The target is a MarR family transcriptional regulator from Comamonadaceae: MTNIESIQKLIPITENALKVRDWERSNLPIEQSALALDLFLVIAYNTIKSKPLTLKLLFHTIDFSEAGIRKHLKRLLADGWCSLEGAEHDKRLRLVVAQPKMLNALTNYSEILKDAFGNKAQTV

The starting nanobody, numbered sequentially along its chain: QVQLVETGGGLVQPGGSLRLSCTASGFDLDEPLITWYRQAPGKQRELVAVIIPKVGITNYTDSVRGRFTISRDNTKNMVYLQMNSLKPEDTAVYYCNVIFSDSWGQGTQVTVSS

All structures and changes in binding described here come from computation, not from measurement.

Q: What does P32L/I57W, with edits in the nanobody's CDR1 and CDR2, do to the starting design?

A: The modelled interaction gets weaker, and the mutant cannot be placed reliably on the target. Pro32 had no steady contact, while Ile57 rested against the target's strand residues Glu85 and Val97. Tryptophan may be too bulky there, though either edit could be responsible. The starting design remains the parent, the best design so far.

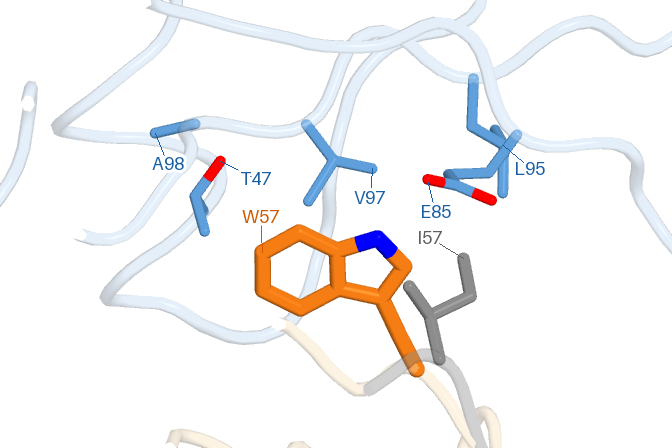
I57W laid onto the parent's pose near target Glu85, Leu95 and Val97, with the old side chain gray, the new one orange and target residues blue. Here and below, any dashes link polar atoms that lie close in one sampled model; only those that persist from model to model count as bonds in the text.

Q: What about P32S by itself?

A: Predicted binding stays about the same. Neither proline nor serine makes a lasting contact from this position, although the nanobody's Ile52 picks up the target's Thr47. The edit is not kept.

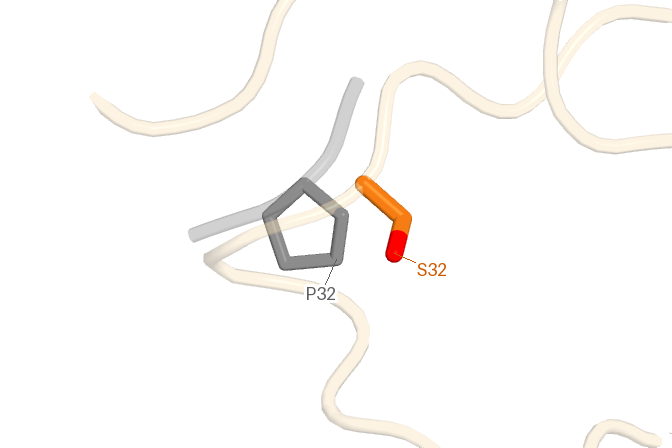
P32S, with no target residue close enough to draw.

Q: How does the CDR2 pair I52L/N59Y fare?

A: This mutant is predicted to bind more weakly. In the parent, Ile52 touches the target's Ser50 and Asn59 touches its Pro100. With a reshaped side chain at one site and a large ring at the other, no dependable binding position emerges, so the parent stays.

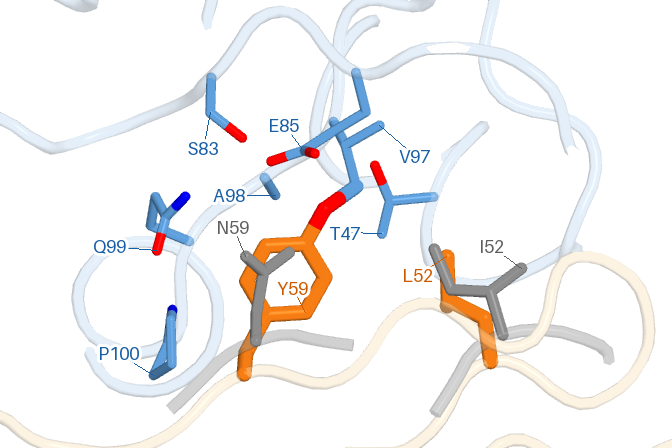
N59Y and I52L beside target Thr47, Glu85, Val97, Gln99 and Pro100.

Q: What happens with L33N/I52T?

A: The computed interaction weakens, and the docking becomes uncertain. Leu33 lay against the target's Ile48, and Ile52 against its Ser50. Both edits replace a hydrophobic side chain with a polar one, which plausibly costs nonpolar contact.

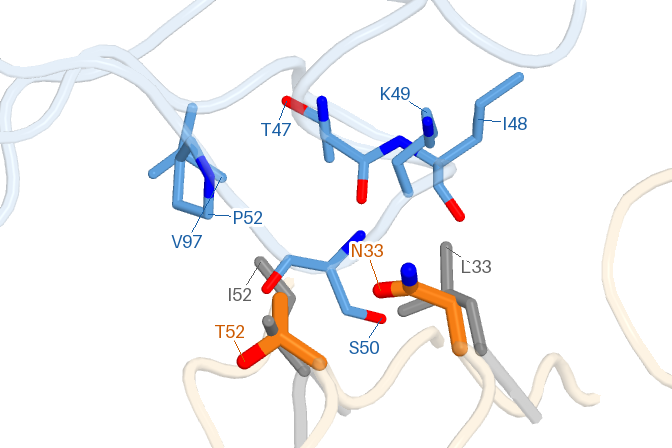
I52T and L33N laid onto the parent's pose, near target Thr47, Ile48 and Ser50.

Q: And I57H/I99M, which reaches into CDR3?

A: Weaker binding is predicted, with no trustworthy structure of the complex. Ile57 covered the target's Glu85 and Val97, and Ile99 met its helix residues Ile48 and Leu103. Histidine is more polar than isoleucine and methionine more flexible, and either might suit these surfaces less well.

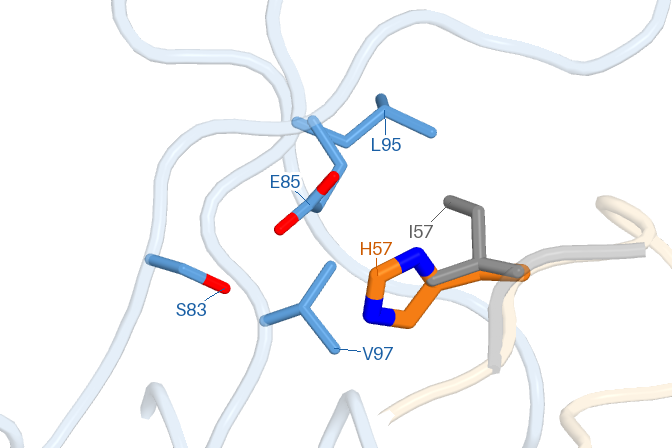
I57H near target Ser83, Glu85, Leu95 and Val97.

Q: What comes of L33Y/I57V?

A: The modelled interaction is weaker than the parent's. Tyrosine adds bulk where Leu33 met the target's Ile48, while valine trims the side chain facing Glu85 and Val97. Crowding and lost contact are both possible, but the mutant's placement is too uncertain to tell.

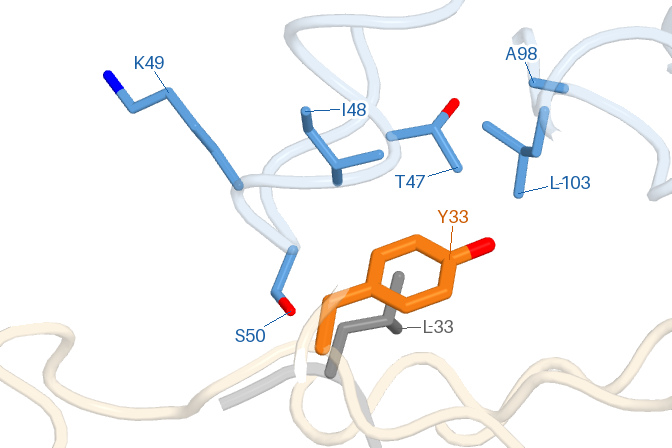
L33Y beside target Thr47, Ile48, Ser50 and Leu103.

Q: How does L33Q/I52L/F100Y, with an edit in each CDR, compare?

A: It is expected to bind more weakly, and it finds no clear position on the target. Leu33 and Phe100 both touched the target's Ile48, with Phe100 also reaching Leu106 and Thr107. Adding polar groups to this largely greasy patch may be costly, though the swap beside the target's Ser50 could contribute too.

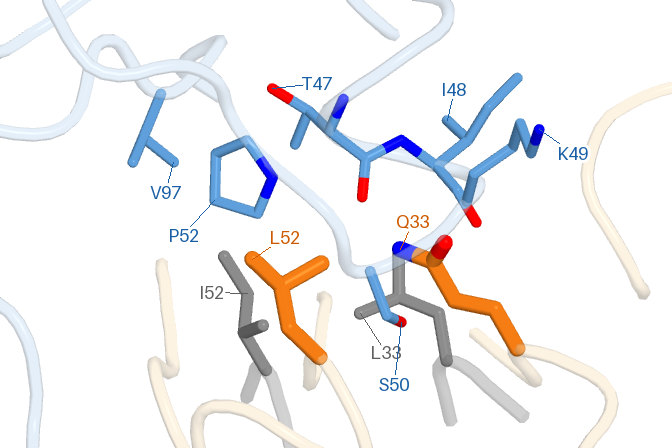
I52L and L33Q near target Thr47, Ile48, Ser50 and Pro52.

Q: What is the effect of K54Q/I99F, in CDR2 and CDR3?

A: The mutant is predicted to bind more tightly and becomes the parent. Lys54 had no steady partner, whereas Gln54 settles against the target's Ser50. Phe99 keeps isoleucine's contacts with Ile48 and Leu103 and extends to Leu106, as a broad ring on a hydrophobic surface might. The credit cannot be divided between the two edits.

Elsewhere, the nanobody's Glu31 gains a backbone hydrogen bond to Ser50, Val55 reaches the target's Leu95, and Thr61 reaches its Pro100. In exchange, the nanobody's Pro53 leaves Ser50, and Phe100 lets go of Ile48 and Leu106.

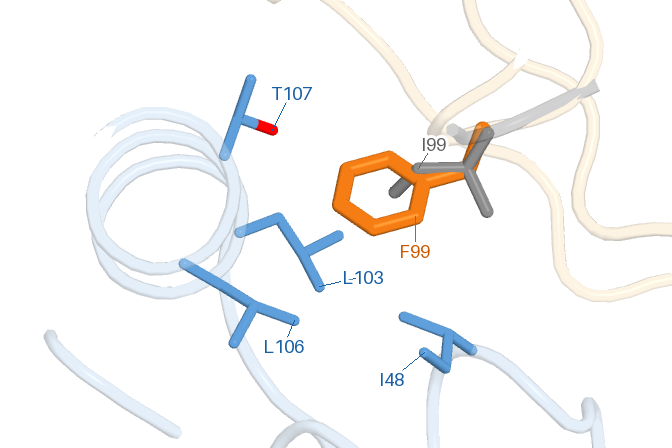
I99F among target Ile48, Leu103, Leu106 and Thr107.

Q: Where does I52N/V55S take this parent?

A: Predicted binding falls sharply, and the complex is no longer well defined. Ile52 and Val55 met the target's Ser50 and Leu95, respectively. Making both polar probably strips CDR2 of useful hydrophobic surface.

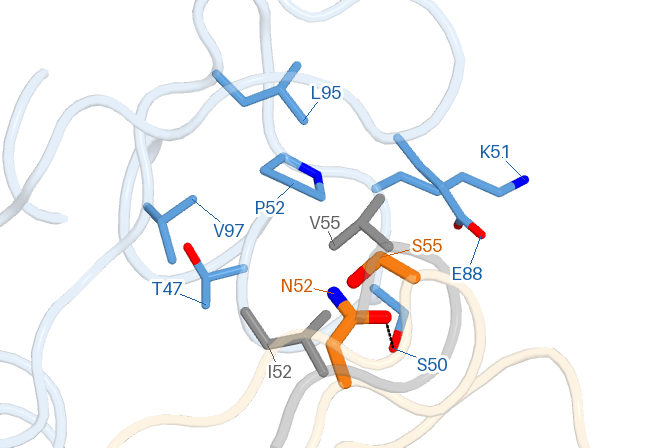
I52N and V55S near target Ser50, Pro52, Glu88 and Leu95.

Q: What does L33A do alone?

A: The modelled interaction gets stronger, and the edit is carried forward. Ala33 still touches the target's Ile48, and now their backbones share a hydrogen bond as well. The small side chain probably lets the chains draw closer, which would fit the poorer predictions for mutants carrying the larger asparagine, tyrosine or glutamine here.

The nanobody also gains hydrogen bonds from framework Tyr37 to the target's Thr107 and from Asn59 to its Glu85, while Ile52 reaches Thr47. Asn59 and Arg65 lose their contacts with the target's Gln99.

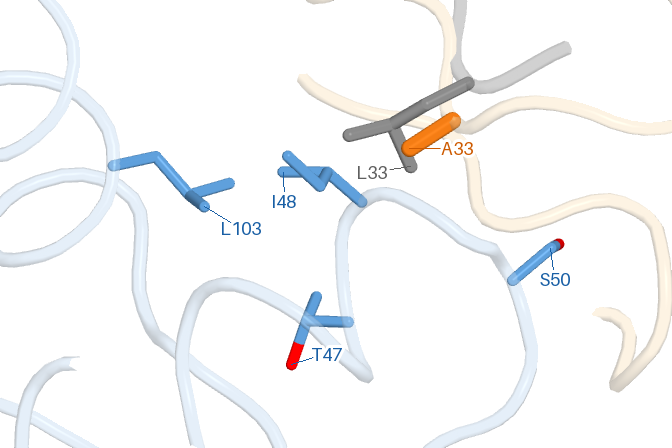
L33A next to target Thr47, Ile48, Ser50 and Leu103.

Q: What follows from G56Y in CDR2?

A: Binding is predicted to be much weaker. Gly56 only grazed the target's Glu88, and tyrosine makes fuller contact with it. Ala33 gains a backbone hydrogen bond to the target's Ser50, but the bond from Asn59 to Glu85 disappears. The loop may need glycine's backbone freedom more than it needs the extra contact.

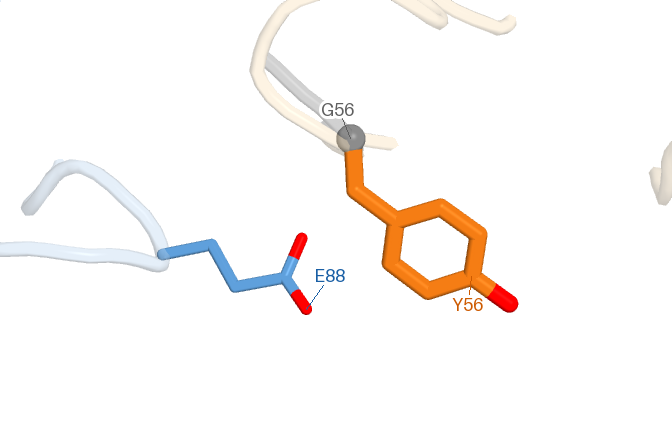
G56Y with target Glu88.

Q: How does P32A/F99L turn out?

A: The computed interaction weakens greatly, leaving no credible docking. Pro32 only brushed the target's Ile48 and Ser50, while Phe99 sat against Ile48 and Leu103. Leucine may cover that patch less well than a ring, or alanine may loosen CDR1.

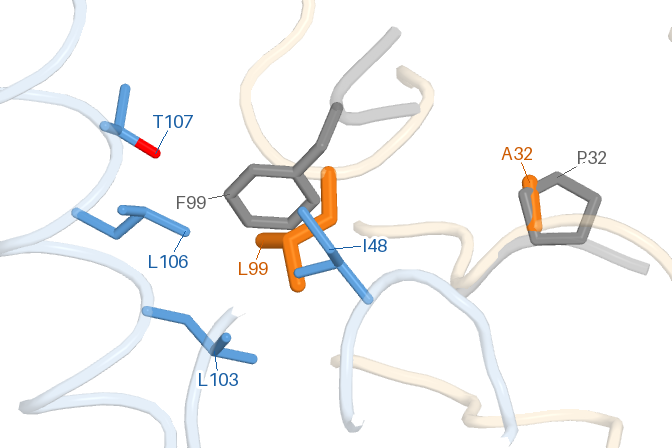
F99L and P32A laid onto the parent's pose, near target Ile48, Leu103, Leu106 and Thr107.

Q: What about I52L/F100H?

A: Tighter binding is predicted, making this the new parent. Leu52 keeps the target's Thr47 and Ser50 and adds its Pro52. Phe100 was touching Ile48 in the parent, whereas His100 has no steady contact, so a hydrophobic ring seems dispensable there. Neither edit can claim the gain alone, especially since I52L also appeared in two mutants with weaker predictions.

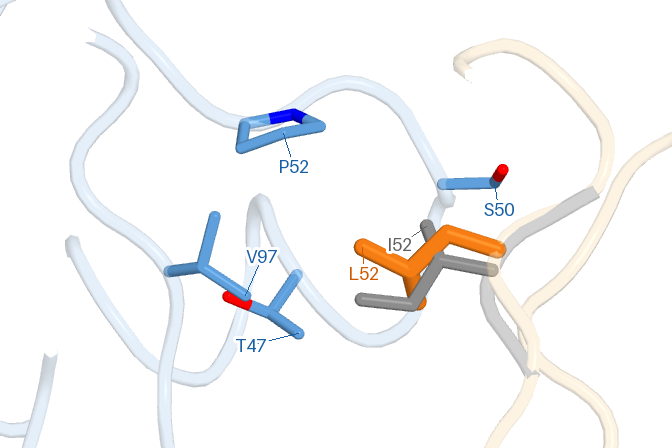
I52L beside target Thr47, Ser50, Pro52 and Val97.

Q: What does P32S do in this background?

A: This time the modelled interaction gets much weaker, and the mutant cannot be positioned with any certainty. Pro32 merely skimmed the target's Ile48, Lys49 and Ser50, so contacts do little to explain the drop. The same edit made no real difference in the starting design.

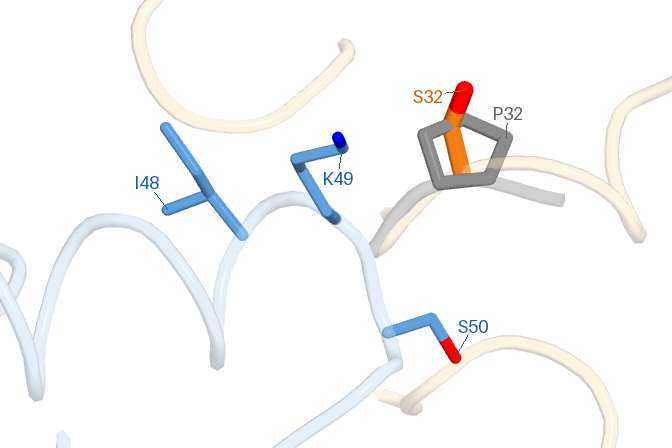
P32S laid onto the parent's pose, near target Ile48, Lys49 and Ser50.

Q: And P32S/I34L/L52I?

A: The trio is predicted to bind more tightly, and all three edits pass into the parent. Ser32 skims the same residues as proline did, position 34 still has no steady contact, and the restored Ile52 keeps the target's Thr47, Ser50 and Pro52. A salt bridge from the nanobody's Asp102 to the target's Lys114 is even lost. The contacts do not account for the gain, but the effect of serine at 32 appears to depend on the rest of the nanobody.

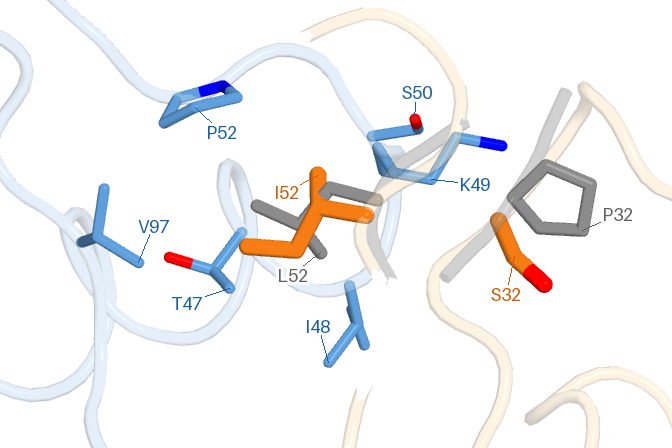
L52I and P32S near target Thr47, Ile48, Lys49, Ser50 and Pro52.

Q: What happens with V50F, at the start of CDR2?

A: Predicted binding drops steeply. Val50 touched only the target's Leu103, while phenylalanine also reaches Thr47, Val97 and Pro100. But the nanobody shifts: Arg65 gains a hydrogen bond to the target's Gln99, Ala33 loses both its contact and its backbone bond with Ile48, and Tyr37 loses its bond to Thr107. The ring seems to wedge the partners out of their close fit.

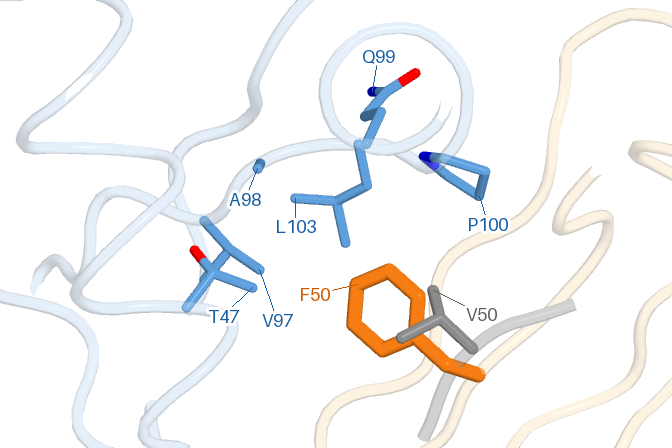
V50F among target Thr47, Val97, Pro100 and Leu103.

Q: How does S32V/I57L compare with the parent?

A: The modelled interaction is weaker. Val32, like serine, hardly meets the target. Leu57 retains the target's Glu85 but misses Val97, and the hydrogen bond from Asn59 to Glu85 goes too. Isoleucine's shape may suit this strand surface better, although the edit at 32 could share the blame.

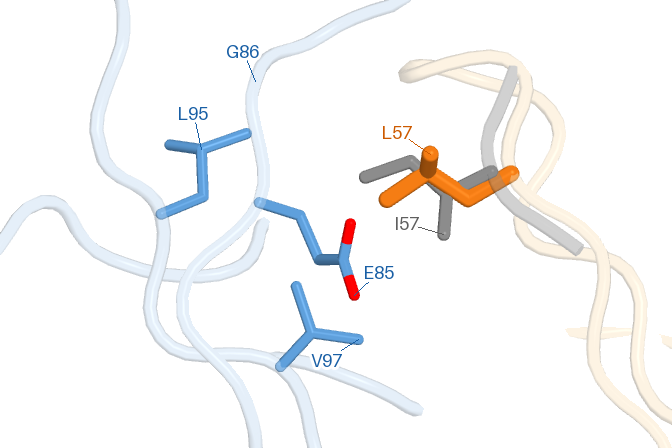
I57L near target Glu85, Gly86, Leu95 and Val97.

Q: What is the result of S32K/I52L/Q54G?

A: The mutant is expected to bind far more weakly, and its placement is unreliable. Gln54 lay against the target's Ser50 and shared a backbone hydrogen bond with it, next to Ile52's contacts. Glycine removes that side chain and may loosen the loop, while Lys32 puts a positive charge near the target's Lys49. Any of the three edits could contribute.

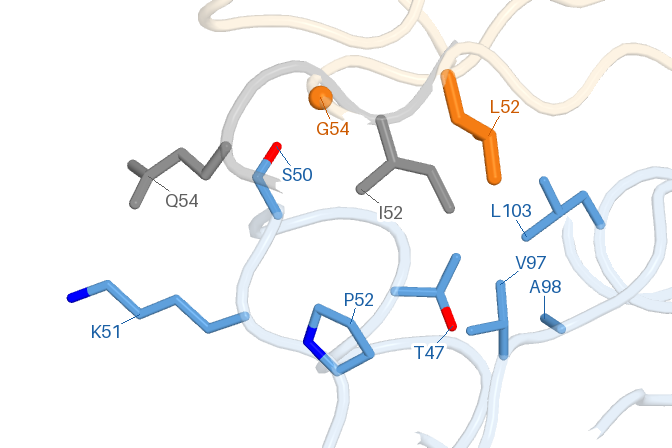
I52L and Q54G beside target Thr47, Ser50, Lys51 and Pro52.

Q: What does I52H do on its own?

A: The computed interaction becomes much weaker. His52 gives up the target's Thr47, Ser50 and Pro52 and touches Val97 instead. The nanobody moves, breaking Ala33's hold on Ile48 and Tyr37's bond to Thr107. New contacts from Arg65 to the target's Gln99 and from Phe99 to its Leu103 do not compensate. A flat, polar ring apparently fits poorly where isoleucine and leucine can both sit.

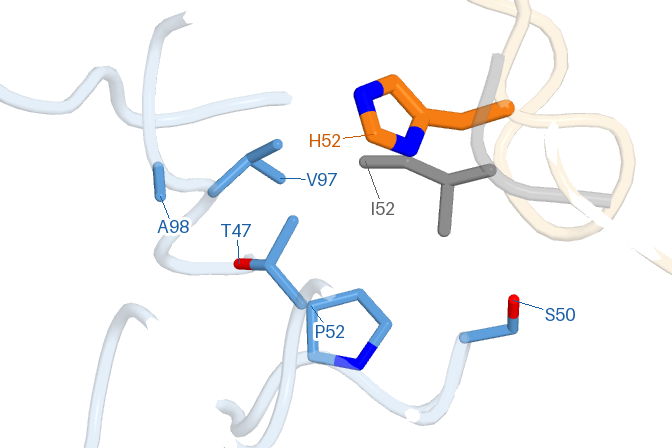
I52H near target Thr47, Ser50, Pro52 and Val97.

The best design overall is the parent that emerged from P32S/I34L/L52I. It differs from the start by P32S/L33A/I34L/K54Q/I99F/F100H and is predicted to bind far more tightly, with a confidently modelled interface.

Its sequence is: QVQLVETGGGLVQPGGSLRLSCTASGFDLDESALTWYRQAPGKQRELVAVIIPQVGITNYTDSVRGRFTISRDNTKNMVYLQMNSLKPEDTAVYYCNVFHSDSWGQGTQVTVSS

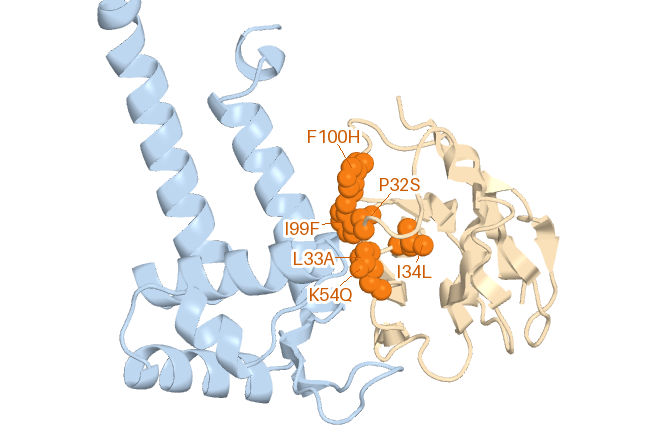
The final complex, with the target pale blue, the nanobody pale orange and the side chains that differ from the start as orange spheres.

So what does this target want? The predictions favor a close fit around its Ile48: a small alanine at nanobody position 33, whose backbone bonds to that residue, and phenylalanine at 99 against its side chain. Along the target's Thr47, Ser50 and Pro52, they favor isoleucine or, in some backgrounds, leucine at 52, with glutamine at 54, though the edits at 54 and 99 were never tested alone.

The rest of CDR2 does best in the models with compact residues: Val50 on the target's Leu103, Val55 on its Leu95, glycine at 56 and Ile57 over Glu85 and Val97. Asn59 supplies hydrogen bonds to Glu85 and Gln99. The framework takes part too, with Tyr37 bonding to the target's Thr107, Trp104 resting on it, and Leu47 covering Pro100 and Leu103.

The predictions argue against aromatic bulk at 50 or 56 and histidine at 52, and less directly against larger residues at 33 or polar ones at 52 and 55. Position 32 needs rechecking in each background. Extra contacts are not favored when they come at the cost of the hydrogen bonds to the target's Ile48, Thr107 or Glu85.